Student: The target is a HEAT repeat domain-containing protein from a marine sediment metagenome, possibly just one domain of it: MAENKDVEGLIGVLIHNKNKHIVKRAIFALGEIKDKKAVEPLIEVGLKSGLITIRSAAIRALGDIGSNEAVKPLTMLMNDEKEKLNVREEISEVLGKIASEEVVTSLIAALG

The starting binder is a nanobody: QVQLVESGGGLVQAGGSLRLSCTASGRTSNILIMAWFRQAPGKERDRVSAILVAIGKAWYHDSVKGRFTISRDNAKNTVYLQMNSLKPEDTAVYYCAALHYESEKYSDYKAYWGQGTQVTVSS

This is the structural model for those sequences.
């Protein structure tokens, strides 16, 4: 209950707040809480931020949460030639962390 | 939009080795995972190995760990399965599969399969 409200409040900060330092702290907190409700907002707002520091924070938070839902969007960003090299290297580390045998086999099982 | 062609199967004595290849063509930059499956007669298709192509991280079914190695040659869009210490129970048709994303949409995956290549391990 209180943990659930905290997550929604932090997601609200991520989406609406204009102060990059406050947003970055919210992203870090979402990664520590590990609630999957944060995954979609981190992908749609955090990974798509124009600010490298926010994208990097979102990448790390997605790694901490560990949801398989992040594998595709992180791979797409890693393959984007416009993305900075150091961000792409960070994505590689995070993908290695979240793409566990169970996650990969679940994605492959959807193949039939 | 993605075609997969396997090769390298054949007949081998127990304890022997084979190397399977799977070459992808078409929109290969959108391939997320490449994998090997196998299907023995009368059995369901089973997982063998997979690789997350962007970073080269590999996974193996327990029954093949230490004996099989999956790898990728990025320049050739080819995935290999090096199969060592082969056993009669490894006899199966081996299929290459690719999980491909078609768009930016979050869960818009599509699967592509090769025709399969026969591996027969005689005792």
């Amino acid at each position: 209950m209180a943990e659930n409200k905290d997550v929604e409040g932090l997601i609200g900060v991520l989406i609406h707040n204009k102060n990059k330092h406050i947003v970055k702290r919210a992203i870090f907190a979402l990664g520590e809480i590990k609630d999957k409700k944060a995954v979609e907002p981190l992908i749609e707002v955090g990974l798509k931020s124009g600010l490298i520091t926010i994208r990097s924070a979102a990448i790390r938070a997605l790694g901490d949460i560990g949801s398989n839902e992040a594998v595709k969007p992180l791979t797409m960003l890693m393959n984007d030639e416009k993305e900075k090299l150091n961000v792409r290297e960070e994505i590689s580390e995070v993908l290695g962390k979240i793409a566990s045998e169970e996650v990969v086999t679940s994605l492959i099982a959807a193949l039939g | 939009q993605v075609q997969l062609v396997e090769s390298g199967g054949g007949l081998v004595q127990a304890g022997g080795s084979l190397r399977l290849s799977c070459t992808a063509s078409g929109r290969t930059s959108n391939i997320l995972i490449m994998a090997w499956f196998r299907q023995a007669p009368g059995k369901e298709r089973d997982r063998v190995s997979a690789i997350l192509v962007a970073i080269g991280k590999a996974w193996y079914h327990d029954s093949v760990k230490g004996r099989f190695t999956i790898s990728r040659d990025n320049a050739k869009n080819t995935v290999y399965l090096q199969m060592n210490s082969l056993k009669p129970e490894d006899t199966a048709v081996y299929y290459c599969a690719a999980l491909h994303y078609e768009s930016e949409k979050y869960s818009d995956y599509k699967a592509y399969w090769g025709q399969g290549t026969q591996v027969t391990v005689s005792s």

Where does it sit?

Tutor: On a mostly helical surface running from the target's K72 and M76 to its hydrophobic L107, I108 and L111. Numbering is sequential along each chain, not an antibody scheme. All structures and outcomes here are model predictions, untested by experiment. Each mutant is compared with the reference, the best design so far.

Student: What do the binder swaps L32N and A54M do? L32 in CDR1 touches the target's V71, K72 and T75, while A54 in CDR2 grazes T75, M78 and N79.

Tutor: Predicted affinity decreases, and the mutant has no reliable pose. Lost hydrophobic contact or crowding by methionine could be responsible.

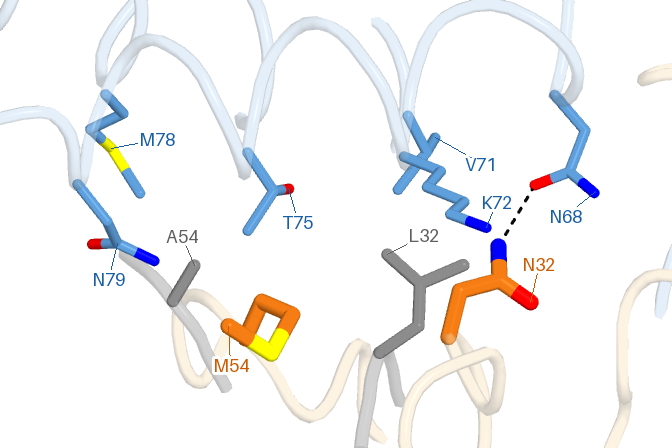
L32N and A54M near the target's V71, K72, T75 and M78, with old side chains gray, new ones orange and target residues blue. In every panel, a dashed line is a polar contact in that particular model; the text goes by what most predictions agree on, which may be fewer bonds.

Student: And A111S in CDR3, where alanine rests against the target's L111?

Tutor: It comes out ahead in the prediction and becomes the reference. Serine only brushes the target's A110 and L111, but the binder's R47, L52 and K57 gain contacts, suggesting a subtle reseating.

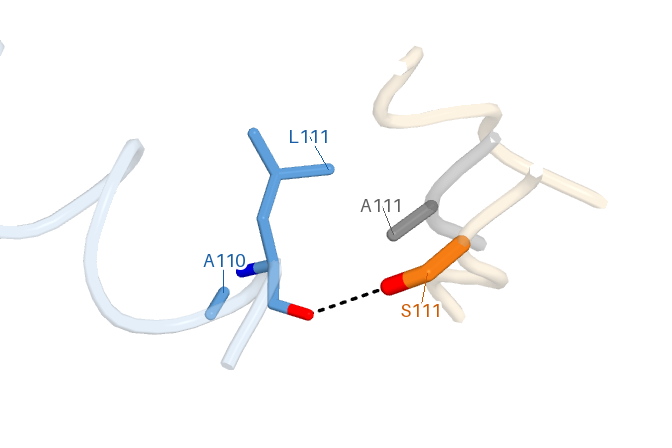
A111S beside the target's A110 and L111.

Student: What about Y101F with Y109N, also in CDR3? Both tyrosines touch the target's K72, and Y101 also meets M76.

Tutor: Predicted affinity is essentially unchanged, so the reference stays. F101 keeps both partners, while N109 hardly reaches K72. The hydroxyl at 101 seems dispensable.

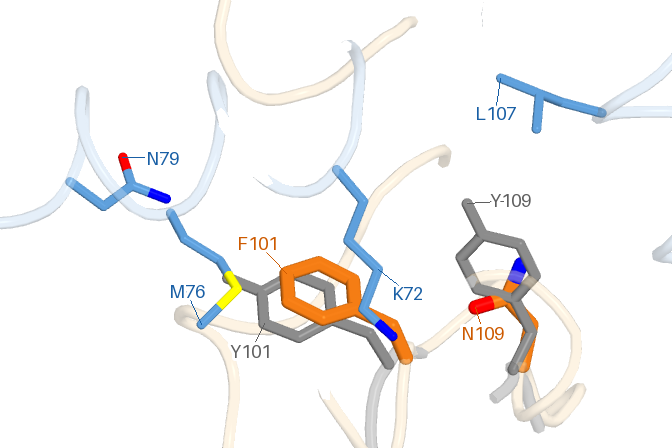
Y101F and Y109N near the target's K72 and M76.

Student: CDR3's E104 forms a salt bridge with the target's K48 and touches M76. What does E104W do?

Tutor: It comes out level in the prediction and is not kept. Tryptophan covers the target's I43, L47, K48, P73 and M76, but losing the salt bridge and contacts elsewhere may offset that.

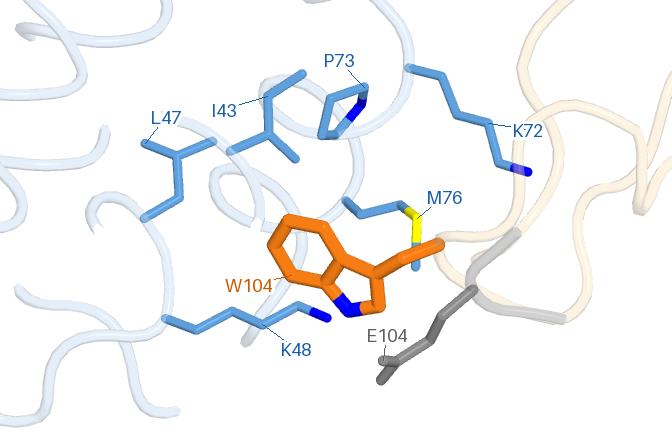
E104W among the target's I43, L47, K48, P73 and M76.

Student: Suppose Y101F and Y109N, on those same K72-facing tyrosines, come with V53P. V53 in CDR2 has no lasting target contact.

Tutor: This is a better predicted binder and the new reference. F101 adds the target's T75, and N109 hydrogen-bonds to K72. Since the pair alone changed little, V53P appears to make the difference here. Proline has no steady contact either, but may stiffen CDR2.

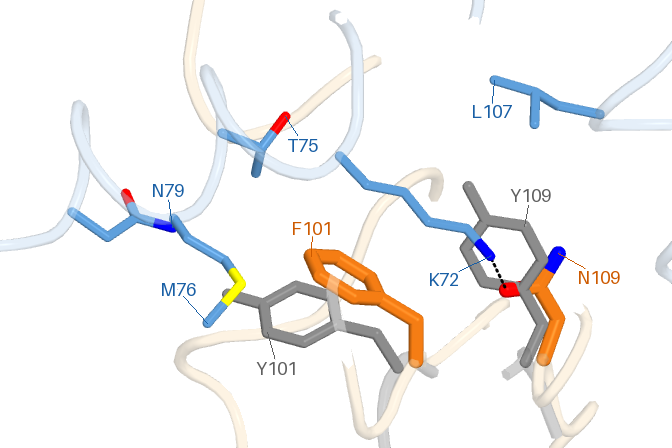
Y101F and Y109N near the target's K72, T75 and M76.

Student: How about E104T with S111V? E104 pairs with the target's K48 and touches P73, but lies near the like-charged E44. S111 skims A110 and L111.

Tutor: The mutant falls behind in the prediction. T104 contacts K72 and P73, and V111 meets the target's L111. Losing the salt bridge or the serine hydroxyl might cost, but the swaps are not separated.

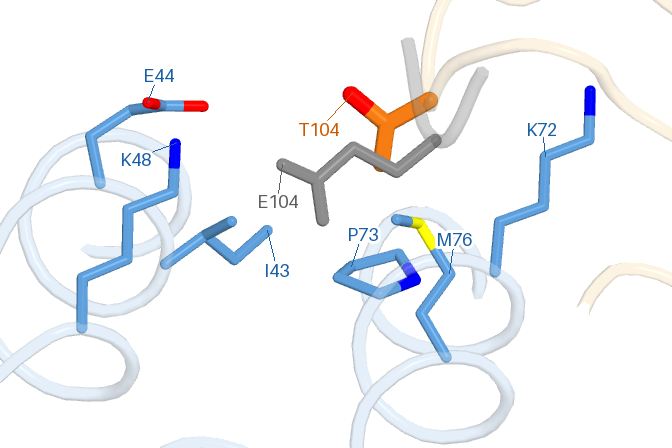
E104T near the target's E44, K48, K72 and P73.

Student: And S103D with Y106S in CDR3? S103 grazes the target's K72, and Y106 hydrogen-bonds to it through the backbone.

Tutor: Predicted affinity increases, and both swaps carry forward. Those contacts persist, and the binder's L52 gains the target's V104. Aspartate might attract K72 from a distance, though the contacts offer no clear explanation.

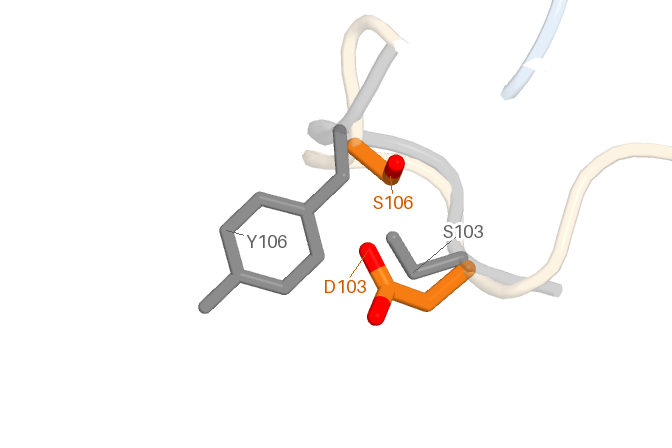
Y106S and S103D, with no target residue close enough to draw.

Student: What if E104W comes with S106Y? E104 still lies between the target's K48 and E44, touching P73 and M76, and S106 has the backbone bond to K72.

Tutor: That comes out ahead in the prediction and takes over as reference. W104 spreads across E40, I43, E44, K72 and P73 and hydrogen-bonds to E44, while Y106 only skirts K72. Broad coverage without charge repulsion probably helps, but E104W alone was neutral earlier, so context seems to matter.

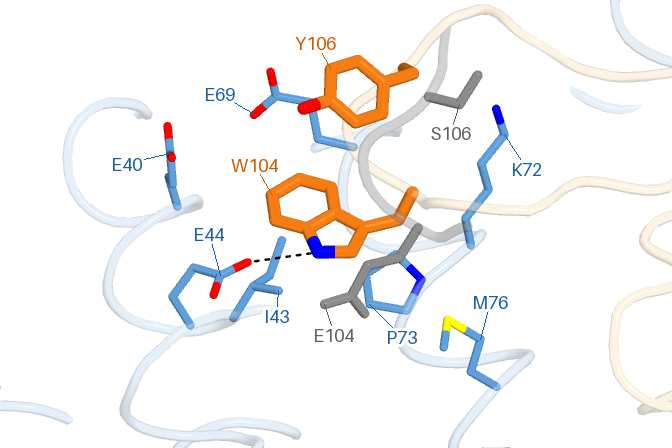
E104W and S106Y near the target's E40, I43, E44, K72 and P73.

Student: Then W104V with S111V? W104 covers that patch, and S111 now touches the target's L111 and hydrogen-bonds to its backbone.

Tutor: Predicted affinity decreases sharply. V104 reaches only K72, P73 and M76, and V111 keeps its contact without the hydrogen bond. Either loss could matter, and both mutants carrying V111 fall behind.

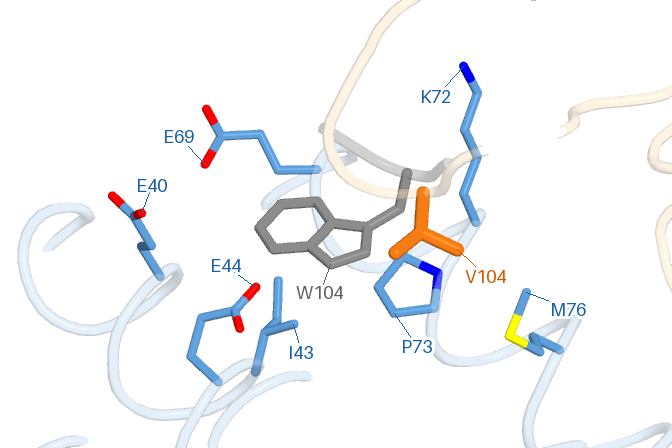
W104V near the target's E40, I43, E44, K72 and P73.

Student: CDR3's L99 nestles against the target's L107, A110 and L111. What happens with L99M?

Tutor: It is a much poorer predicted binder. Methionine retains A110 and L111 but loses L107, and the binder's S29, L32 and A54 also lose contacts. The longer side chain may shift how the nanobody sits.

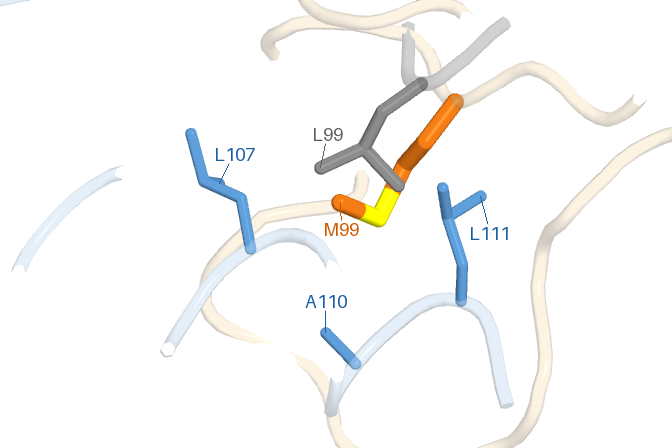
L99M beside the target's L107, A110 and L111.

Student: What about F101Y with W104D? F101 lies against the target's K72 and M76, and W104 spans the patch around E40 and E44.

Tutor: The prediction puts it far behind. Y101 trades K72 for a hydrogen bond to N79, D104 scarcely reaches M76, and the binder's K105 loses its salt bridge to E40. A short acid probably suits this acidic patch badly, though F101Y may contribute.

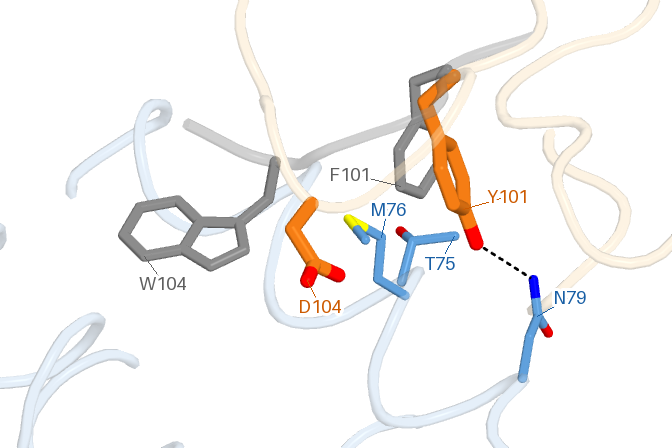
W104D and F101Y near the target's T75, M76 and N79, with the old binder laid onto the new pose.

Student: And L32I, A50T and W59Y together? L32 touches the target's K72. In CDR2, A50 meets I108, and W59 covers V104, T105 and I108.

Tutor: Predicted affinity decreases greatly. I32 adds L107 and T50 keeps I108, but Y59 holds only V104. The smaller ring is a plausible cause, although no swap is isolated.

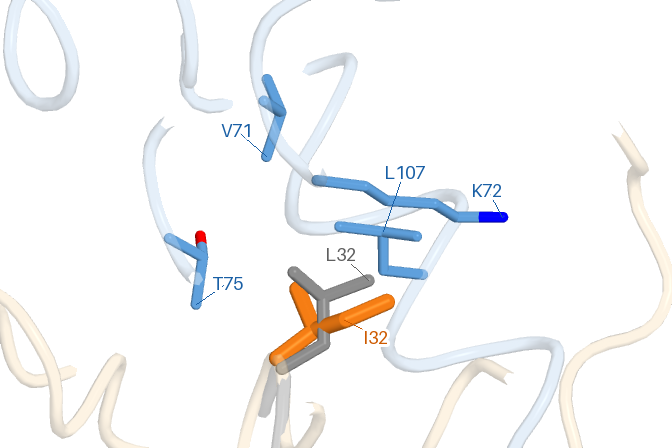
L32I near the target's V71, K72, T75 and L107.

Student: What does F101P do, replacing the ring against the target's K72 and M76?

Tutor: It comes out well behind in the prediction. Proline keeps K72 but misses M76, and the binder's W104 loses some contact with E44. Proline likely removes useful aromatic surface and may distort CDR3.

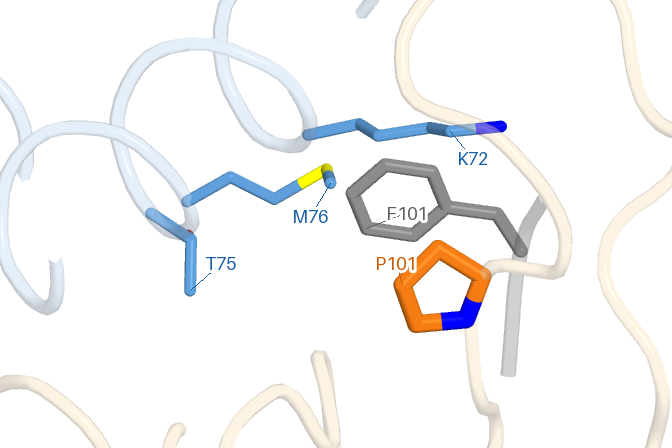
F101P near the target's K72, T75 and M76.

Student: CDR2's I55 sits against the target's S92 and L95. How does I55S fare?

Tutor: It is a poorer predicted binder. Serine contacts only L95, and a new backbone hydrogen bond from the binder's A54 to S92 apparently cannot replace the hydrophobic bulk.

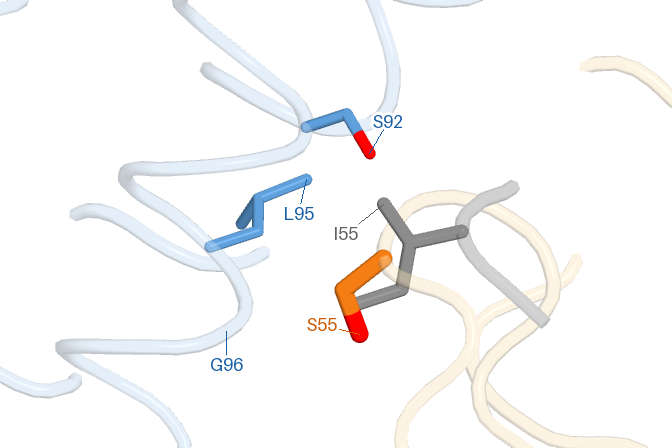
I55S beside the target's S92, L95 and G96.

Student: And I55V, at that same spot against S92 and L95?

Tutor: Predicted affinity decreases here too. Valine keeps both partners, so the contacts alone don't explain it. Both smaller residues may fill the space less well than isoleucine.

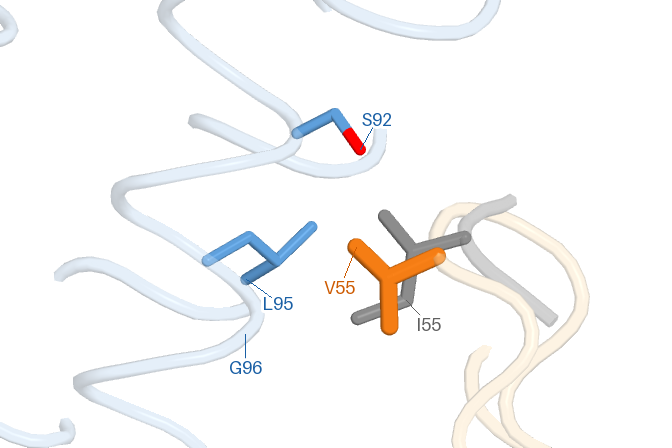
I55V beside the target's S92, L95 and G96.

Student: How about F101Y, K105F and S111A in CDR3? F101 touches the target's K72 and M76, K105 pairs with E40 and touches E44, and S111 bonds to the backbone of L111.

Tutor: This mutant lands far behind in the prediction, with no trustworthy pose. It removes a salt bridge partner and a hydrogen-bonding hydroxyl together, so the cause remains uncertain.

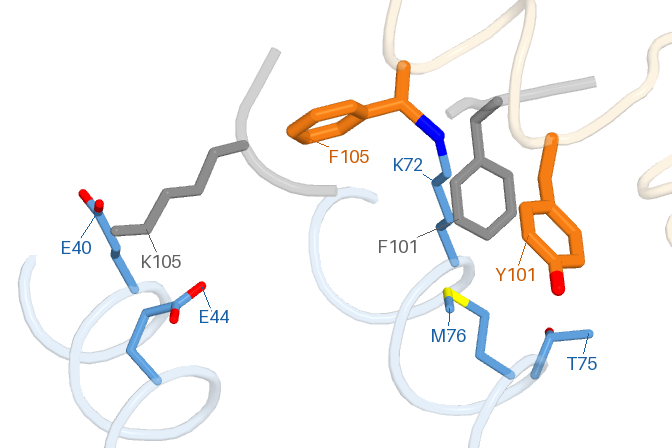
F101Y and K105F near the target's E40, E44, K72 and M76.

Student: And S29N, A97G and L99E? The backbone of S29 in CDR1 bonds to the target's N79. In CDR3, A97 touches L111, and L99 meets L107, A110 and L111.

Tutor: Predicted affinity holds about steady, and the reference stays. N29 keeps the bond and adds contact with N79, G97 only brushes L111, and E99 keeps A110 and L111. Glutamate loses L107 just as methionine did, so that loss alone cannot explain L99M. The accompanying swaps may compensate here.

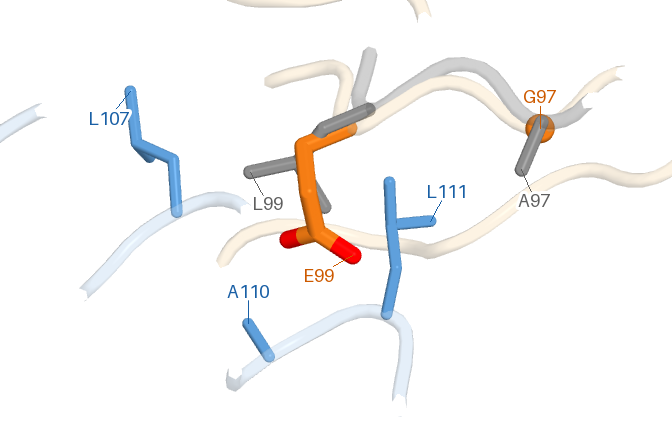
L99E and A97G beside the target's L107, A110 and L111.

Student: Which design is best overall?

Tutor: The reference carrying V53P, Y101F, S103D, E104W, Y109N and A111S, with Y106 restored. It is a far better predicted binder than the start, with a confidently modelled interface.

Its sequence: QVQLVESGGGLVQAGGSLRLSCTASGRTSNILIMAWFRQAPGKERDRVSAILPAIGKAWYHDSVKGRFTISRDNAKNTVYLQMNSLKPEDTAVYYCAALHFEDWKYSDNKSYWGQGTQVTVSS

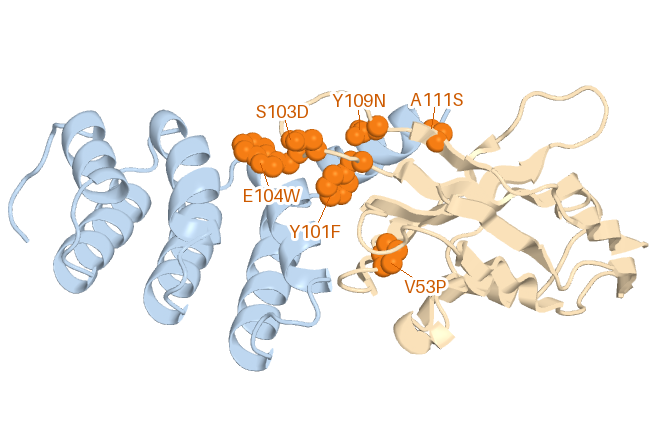
The final complex, target pale blue and binder pale orange, with side chains that differ from the start as orange spheres.

Student: So what does this target want from a binder?

Tutor: The predictions favor covering its hydrophobic stretch from V104 to L111 with the binder's W59 and L99, supported by I33, F37 and A50, and placing isoleucine at 55 against the target's S92 and L95. They favor an aromatic ring at 101 against K72 and M76, and serine at 111, within hydrogen-bonding reach of the target's backbone. Near the acidic E40 and E44, they favor tryptophan at 104 in the final loop context, with lysine at 105. Proline at 53 seems to help indirectly.

They disfavor smaller residues at 55, methionine at 99 and proline at 101. Small side chains at 104, valine at 111, tyrosine at 59 and phenylalanine at 105 also look unfavorable, though that evidence comes only from combined swaps.